# Mutating a minibinder against a Bacteroidota intein

The target was an intein from Bacteroidota.

Target sequence: MNRLNLIIGLFLIASTFSCSRSKLREISLNCGCVVTEHFIASTNEIENSTKKYTFKNSKLFDLGVSKDGFANSFSLQIFNLIDESEKFDLIEIDIVKEEDEEILSKKTYTYELKDLKNKLSKYLDLELFVSQFVENIYNKDYSSCLEYIEFENKEDFKSIIDKVYDGLNKNYRETRIVDYKVDNDGYSIFGIIKSKSDQLDLFTMELKGVDDEFEIISFDF

Starting binder: MKRYDILFDPEPRRRPDDPFSPRLYLVYVLEGDRWVPDPERNRGENPEERIRELYDELLRAAR

Modelled complex:
């Protein structure tokens, strides 16, 4: 066997297990919790096949993240990471609080993949928009920040952004949405800012969307 | 007909940066209203391979 065939063999094996582990590791970092993956299916084609993700003891709920919004955002994050070859019907999000091996609470949310497919594009557009706003804060680009917010006093806005910047971990890596609620053209989110050392800063944002554009109504970093 | 629950990565005890480290998977089968461990697949020879075969079979059935 030549080195190319060995490299291809290692890549195929690593790609199969690595993608699944990378997916769970990314999701686990975003929730600050242990995440496990289940595949539930029958040998017949009648019953729905399900990928179930159990989130154990996320600290985000202690910081005000809602279970509904958490499930909405993580179902979309998970759906975005699913390989096209993995065909199934449902994603389930189990939110579990456990202490000393005793389950204190459990709440389950169920999502059809067809519904998630319809929602994914807008979710990703919003996450990109929010991420760009956060990057503008890190760059102290006040004019770019103001492009999406109506604010009467630009000096007051600059002072607000400076205070936000001073409070953030300067070692920026990325921004993710961890609580996602949509009502007509209104968006209510919690986001996390991940540092390069995987520390998280939590923020909230209220937005309004019209077609392909977003406006920021309010934020709290 | 049987209904299975395949648990992937049941604990982060394995190093995720080592693709040659064997993964431990657990399989449960639904018996009545209870999920019970599948001892043939969980404790047999080459459990990871046998669980993978079940997973592939279920994927083909699920579409």
């Amino acid at each position: 066997m030549n080195r190319l065939n060995l490299i291809i063999g290692l890549f195929l094996i690593a790609s199969t297990f690595s993608c699944s582990r990378s997916k769970l590791r990314e999701i686990s970092l975003n929730c600050g919790c242990v995440v496990t993956e289940h595949f539930i299916a029958s040998t017949n084609e009648i019953e729905n096949s399900t990928k179930k993700y159990t989130f154990k003891n996320s600290k985000l709920f202690d910081l005000g993240v809602s279970k509904d919004g958490f499930a909405n955002s993580f179902s979309l994050q998970i759906f975005n990471l699913i390989d096209e070859s993995e065909k199934f019907d449902l994603i389930e999000i189990d939110i579990v609080k456990e202490e000393d091996e005793e389950i204190l609470s459990k709440k389950t949310y169920t999502y059809e993949l067809k519904d998630l497919k319809n929602k994914l594009s807008k979710y990703l557009d919003l996450e990109l928009f929010v991420s760009q706003f956060v990057e503008n804060i890190y760059n102290k680009d006040y004019s770019s920040c103001l492009e999406y917010i109506e604010f009467e006093n630009k000096e007051d806005f600059k002072s607000i952004i400076d205070k936000v910047y001073d409070g953030l971990n300067k070692n920026y890596r990325e921004t993710r949405i961890v609580d996602y609620k949509v009502d007509n053209d209104g968006y209510s989110i919690f986001g996390i800012i991940k540092s390069k050392s995987d520390q998280l800063d939590l923020f909230t944002m209220e937005l309004k969307g019209v077609d392909d554009e977003f406006e920021i109504i309010s934020f709290d970093f | 007909m049987k209904r299975y629950d395949i648990l992937f990565d049941p604990e982060p005890r394995r190093r995720p940066d080592d693709p040659f480290s064997p993964r431990l998977y657990l399989v449960y089968v639904l018996e009545g209203d209870r999920w019970v461990p599948d001892p043939e697949r969980n404790r047999g020879e080459n459990p990871e391979e046998r669980i993978r075969e079940l997973y592939d079979e279920l994927l083909r059935a699920a579409r």

Structures and outcomes alike came from computation, and no binding was measured.

## The binder's helix

The first design carried p.Glu48Arg, reversing the charge of a helix residue that had no consistent contact with the target. Predicted affinity was essentially unchanged. The arginine found no partner either, and binder Tyr25 lost its packing against target Phe17.

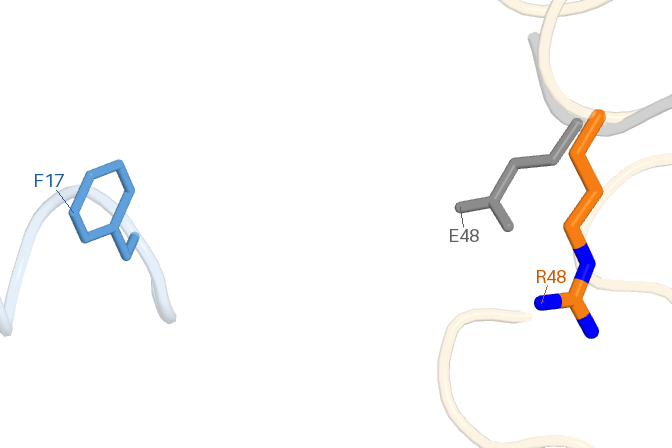
The p.Glu48Arg site with target Phe17, showing the old side chain in gray, the new one in orange and the target in blue. Here and below, any dashes link polar atoms that lie close in one sampled model; some don't hold up in repeat predictions, and the text doesn't count them.

Next, p.Glu48Asp shortened the same free glutamate while keeping its charge. This design came out far ahead in the prediction and became the baseline. Asp48 made no lasting target contact, and Tyr25 again left Phe17, but binder Phe8 now packed against target Phe39 and binder Asp9 formed a salt bridge with target Arg21. Any benefit was presumably indirect, perhaps through how the helix settled.

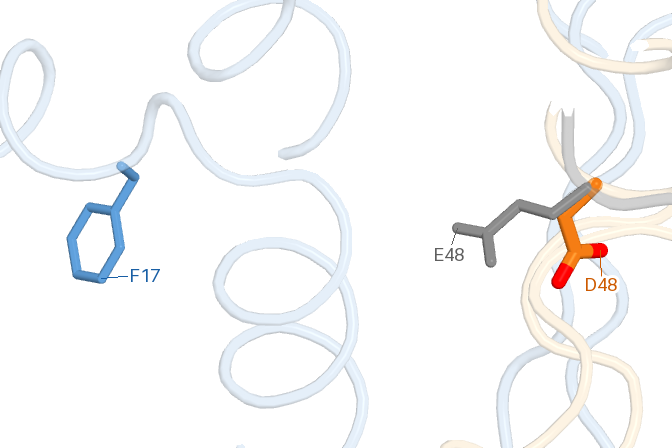
The p.Glu48Asp mutation, with target Phe17.

## Around the target's strand

In the binder's first strand, p.Arg3Lys replaced an arginine that lay against target Ile40, Ala41 and Ser42, hydrogen-bonded to Ser42 and the Asn48 backbone, and formed a salt bridge with Glu47. Predicted affinity fell sharply, and the baseline stayed. The variant could not be placed reliably on the target. Lysine keeps the charge, but probably could not reproduce the guanidinium group's spread of hydrogen bonds.

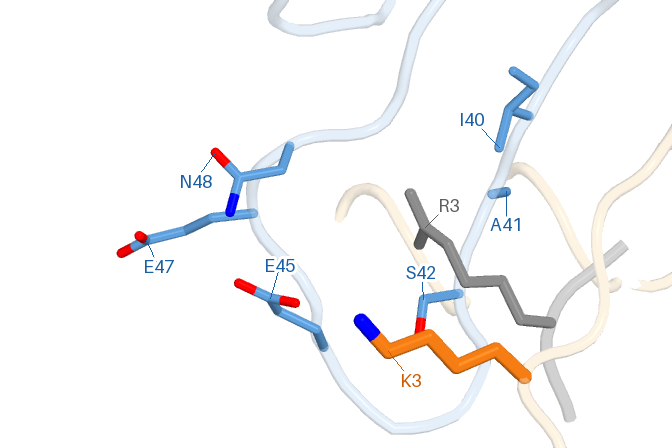
The p.Arg3Lys mutation, with target Ile40, Ala41, Ser42, Glu45, Glu47 and Asn48.

The mutation p.Leu58Val altered a helix residue resting on target Phe39, Ala41, Ser42 and Thr43. The design was expected to be a much weaker binder and was dropped. No convincing binding arrangement emerged. Valine is shorter and less suited to helices, so it may have failed to fill this spot.

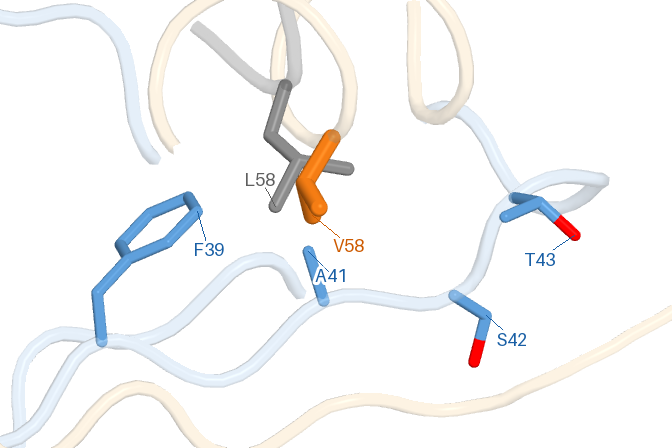
The p.Leu58Val mutation, with target Phe39, Ala41, Ser42 and Thr43.

One residue along, p.Leu59Phe enlarged a side chain that contacted target Phe39 and Glu86. It came out behind the baseline in the prediction. The new ring only grazed target Phe39 and Lys87, and the binder lost both Asp9's salt bridge to Arg21 and Tyr55's hydrogen bond to Glu86. A rigid ring apparently fitted poorly here.

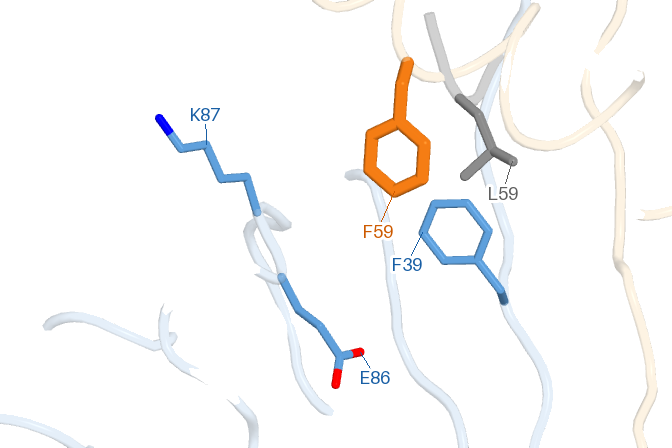
The p.Leu59Phe mutation, with target Phe39, Glu86 and Lys87.

With p.Leu59Glu, that same leucine became acidic. Predicted affinity held about level, so leucine stayed. Glu59 still packed against target Phe39, while binder Phe8 moved from Phe39 to target Ser20, Arg21 and Leu24. The same salt bridge and hydrogen bond vanished as with phenylalanine, suggesting that fit against Phe39 was what separated the two variants.

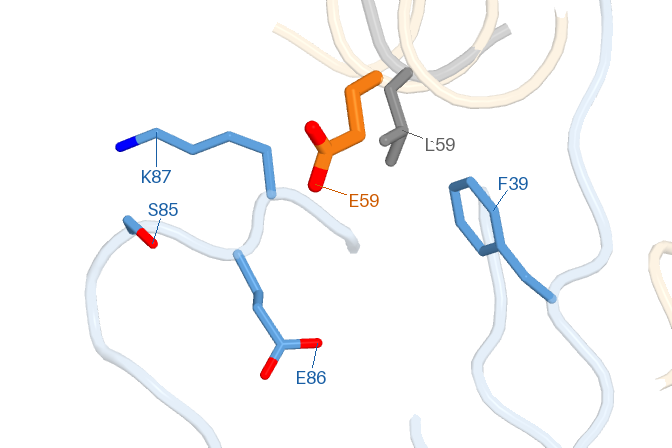
The p.Leu59Glu mutation, with target Phe39, Ser85, Glu86 and Lys87.

At the binder's N-terminus, p.Met1Ile changed a residue lying against target Asn44. This design fell far behind in the prediction and was discarded. Its position on the target was uncertain. A branched side chain may suit this loop less than flexible methionine, though so modest a contact hardly explains the size of the effect.

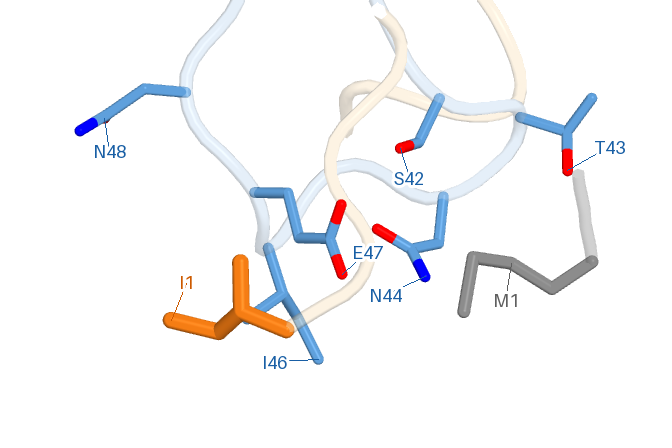
The p.Met1Ile variant laid onto the baseline pose, with target Ser42, Thr43, Asn44, Ile46, Glu47 and Asn48.

## Loops near target Arg21 and Lys87

The mutation p.Pro22Gln replaced a binder loop proline that only brushed target Arg21. The design was expected to bind about as well as the baseline, which was retained. Gln22 had no persistent contact. Binder Phe8 traded its packing on target Glu37 and Phe39 for Ser20, Arg21 and Leu24, and binder Arg3 stopped packing against Ser42. The proline ring seemed dispensable.

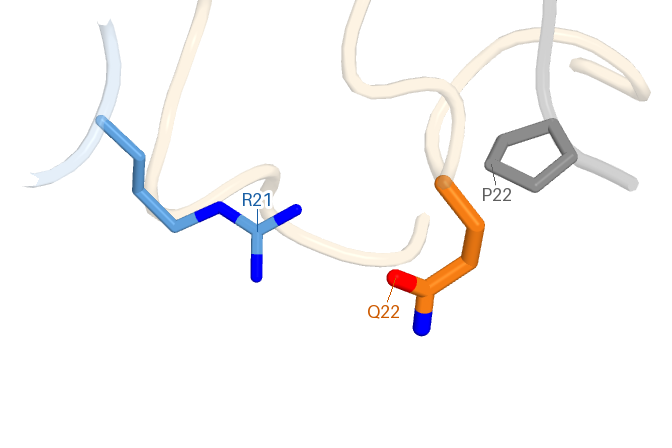
The p.Pro22Gln mutation, with target Arg21.

Then p.Pro22Lys put a positive charge in place of that proline beside Arg21. Predicted affinity decreased greatly, and proline stayed. Lys22 did not engage the target. Binder Phe8 again left Glu37 and Phe39, for Ser20 and Leu24, while Asp9 gave up its salt bridge and packed against target Thr36. Since neutral glutamine was tolerated, repulsion from Arg21 was a plausible cause.

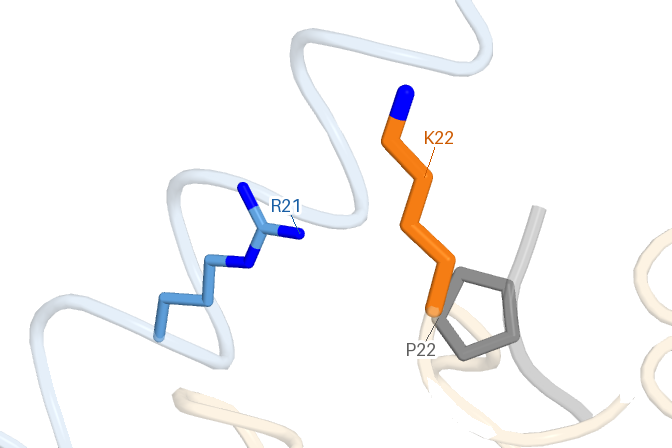
The p.Pro22Lys mutation, with target Arg21.

In p.Asp9Glu, the binder loop aspartate that leaned on target Arg21 and paired with its charge grew by one carbon. The result was expected to be a weaker binder and was set aside. Glu9 scarcely reached Arg21 and formed no salt bridge, so the extra length probably misplaced the carboxylate.

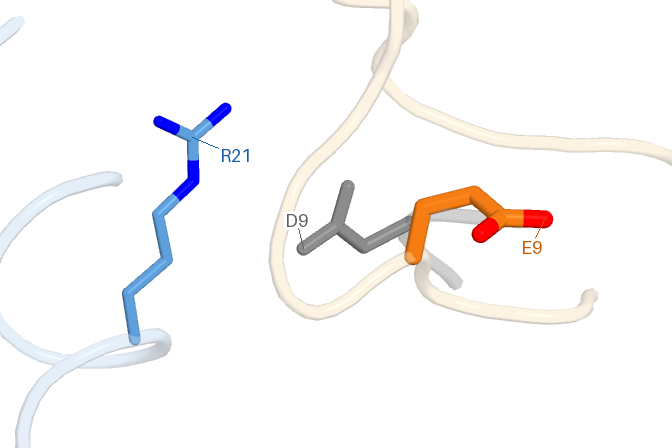
The p.Asp9Glu mutation, with target Arg21.

At the C-terminus, p.Arg63Gly removed a binder side chain that rested against target Lys87. The prediction put it level with the baseline, and it was not adopted. Glycine made only glancing contact with Lys87, implying that this pairing of like charges had contributed little.

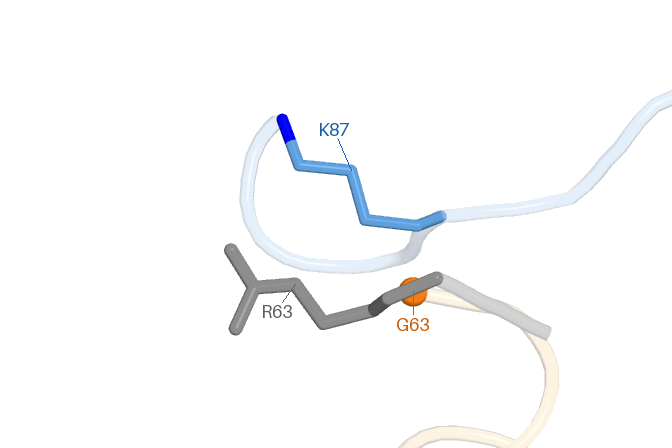
The p.Arg63Gly mutation, with target Lys87.

Back at binder position 9, p.Asp9Ala removed the carboxylate that paired with target Arg21. Predicted affinity dropped steeply, leaving the baseline in place. No dependable model of the complex resulted. Because p.Leu59Glu had lost that salt bridge at no evident cost, aspartate may also have helped shape the binder's loop.

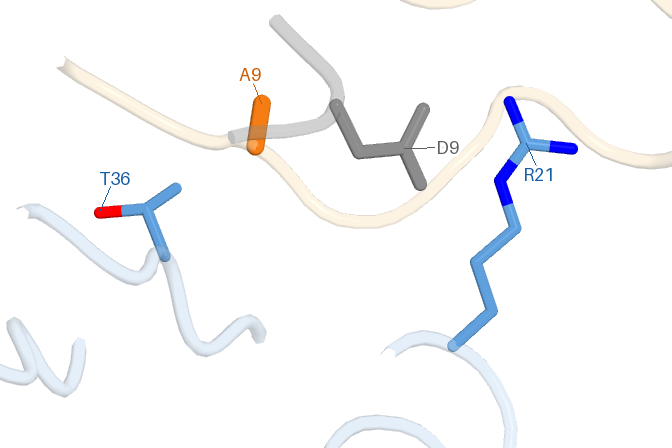
The p.Asp9Ala variant laid onto the baseline pose, with target Arg21 and Thr36.

## The strand near target Thr36 and the adjoining loops

The mutation p.Leu7Lys changed a binder strand residue that lay against target His38. This design was expected to be a stronger binder and became the baseline. Lys7 kept that contact and also reached target Thr36. Binder Phe8 moved from Phe39 to target Arg21 and Leu24, and Asp9 exchanged its salt bridge for packing on Thr36. Lysine's long, polar-tipped chain may have suited this polar surface better than leucine.

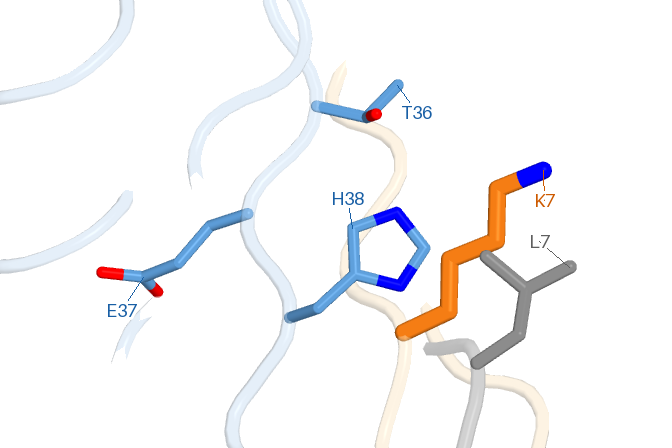
The p.Leu7Lys mutation, with target Thr36, Glu37 and His38.

In p.Leu24Ala, a binder loop leucine that just skimmed target Arg21 was trimmed. Predicted affinity scarcely moved, and the leucine was kept. Alanine touched Arg21 just as lightly, and binder Pro10 gained a backbone hydrogen bond to that arginine. Bulk here seemed unimportant.

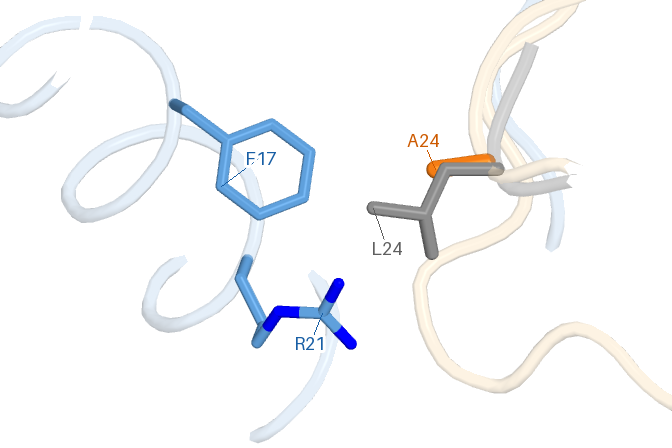
The p.Leu24Ala mutation, with target Phe17 and Arg21.

The mutation p.Pro22Gly revisited the loop proline, which in this baseline had no regular target contact. It came out ahead in the prediction and was carried forward. Glycine also stayed clear of the target, and binder Arg13 lost a salt bridge to target Glu101. The contacts did not explain the gain, though glycine may have relaxed the loop without adding charge.

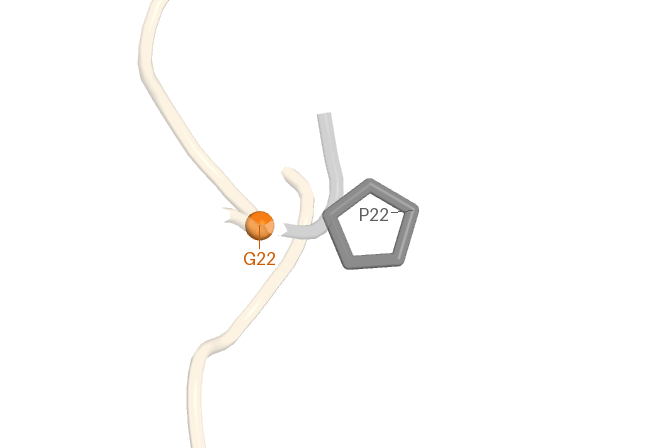
The p.Pro22Gly mutation, with no target residue near enough to draw.

## The complete interface

The best design was p.Leu7Lys/p.Pro22Gly/p.Glu48Asp, which had a confidently modelled interface and was expected to be a far stronger binder than the starting design.

Final binder: MKRYDIKFDPEPRRRPDDPFSGRLYLVYVLEGDRWVPDPERNRGENPDERIRELYDELLRAAR

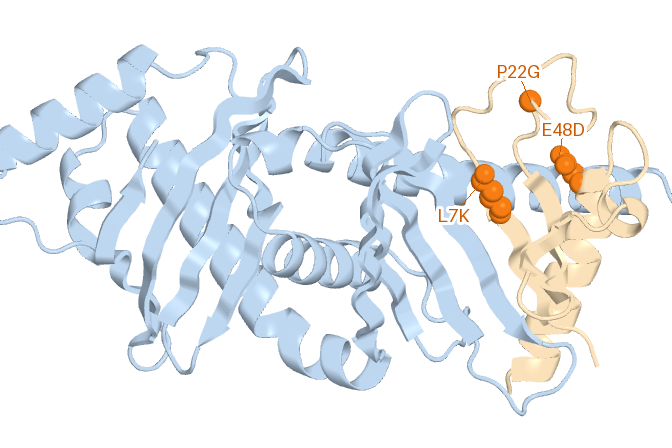
The final complex, with the target pale blue, the binder pale orange and the mutated side chains as orange spheres.

The predictions favored a binder whose residues 2, 4, 6 and 8 hydrogen-bonded, backbone to backbone, with target Thr43, Ala41, Phe39 and Glu37. Along that strand, they preferred arginine at position 3 for target Ser42, Glu47 and Asn48, and lysine at 7 for Thr36 and His38, despite the nearby positive charge of target Lys56. Methionine at 1 and aspartate at 9 were best left alone. Binder Phe8, Tyr25, Trp35 and Tyr55 supplied aromatic packing but were never varied.

In the binder's helix, the models favored leucine at 58 and a flexible side chain at 59 against target Phe39. Away from direct contact, they preferred aspartate at 48 and glycine at 22, while positions 24 and 63 tolerated trimming. They disfavored lysine at 3 or 22, valine at 58, phenylalanine at 59, isoleucine at 1, and glutamate or alanine at 9, so chemical similarity alone was a poor guide to what this surface would accept.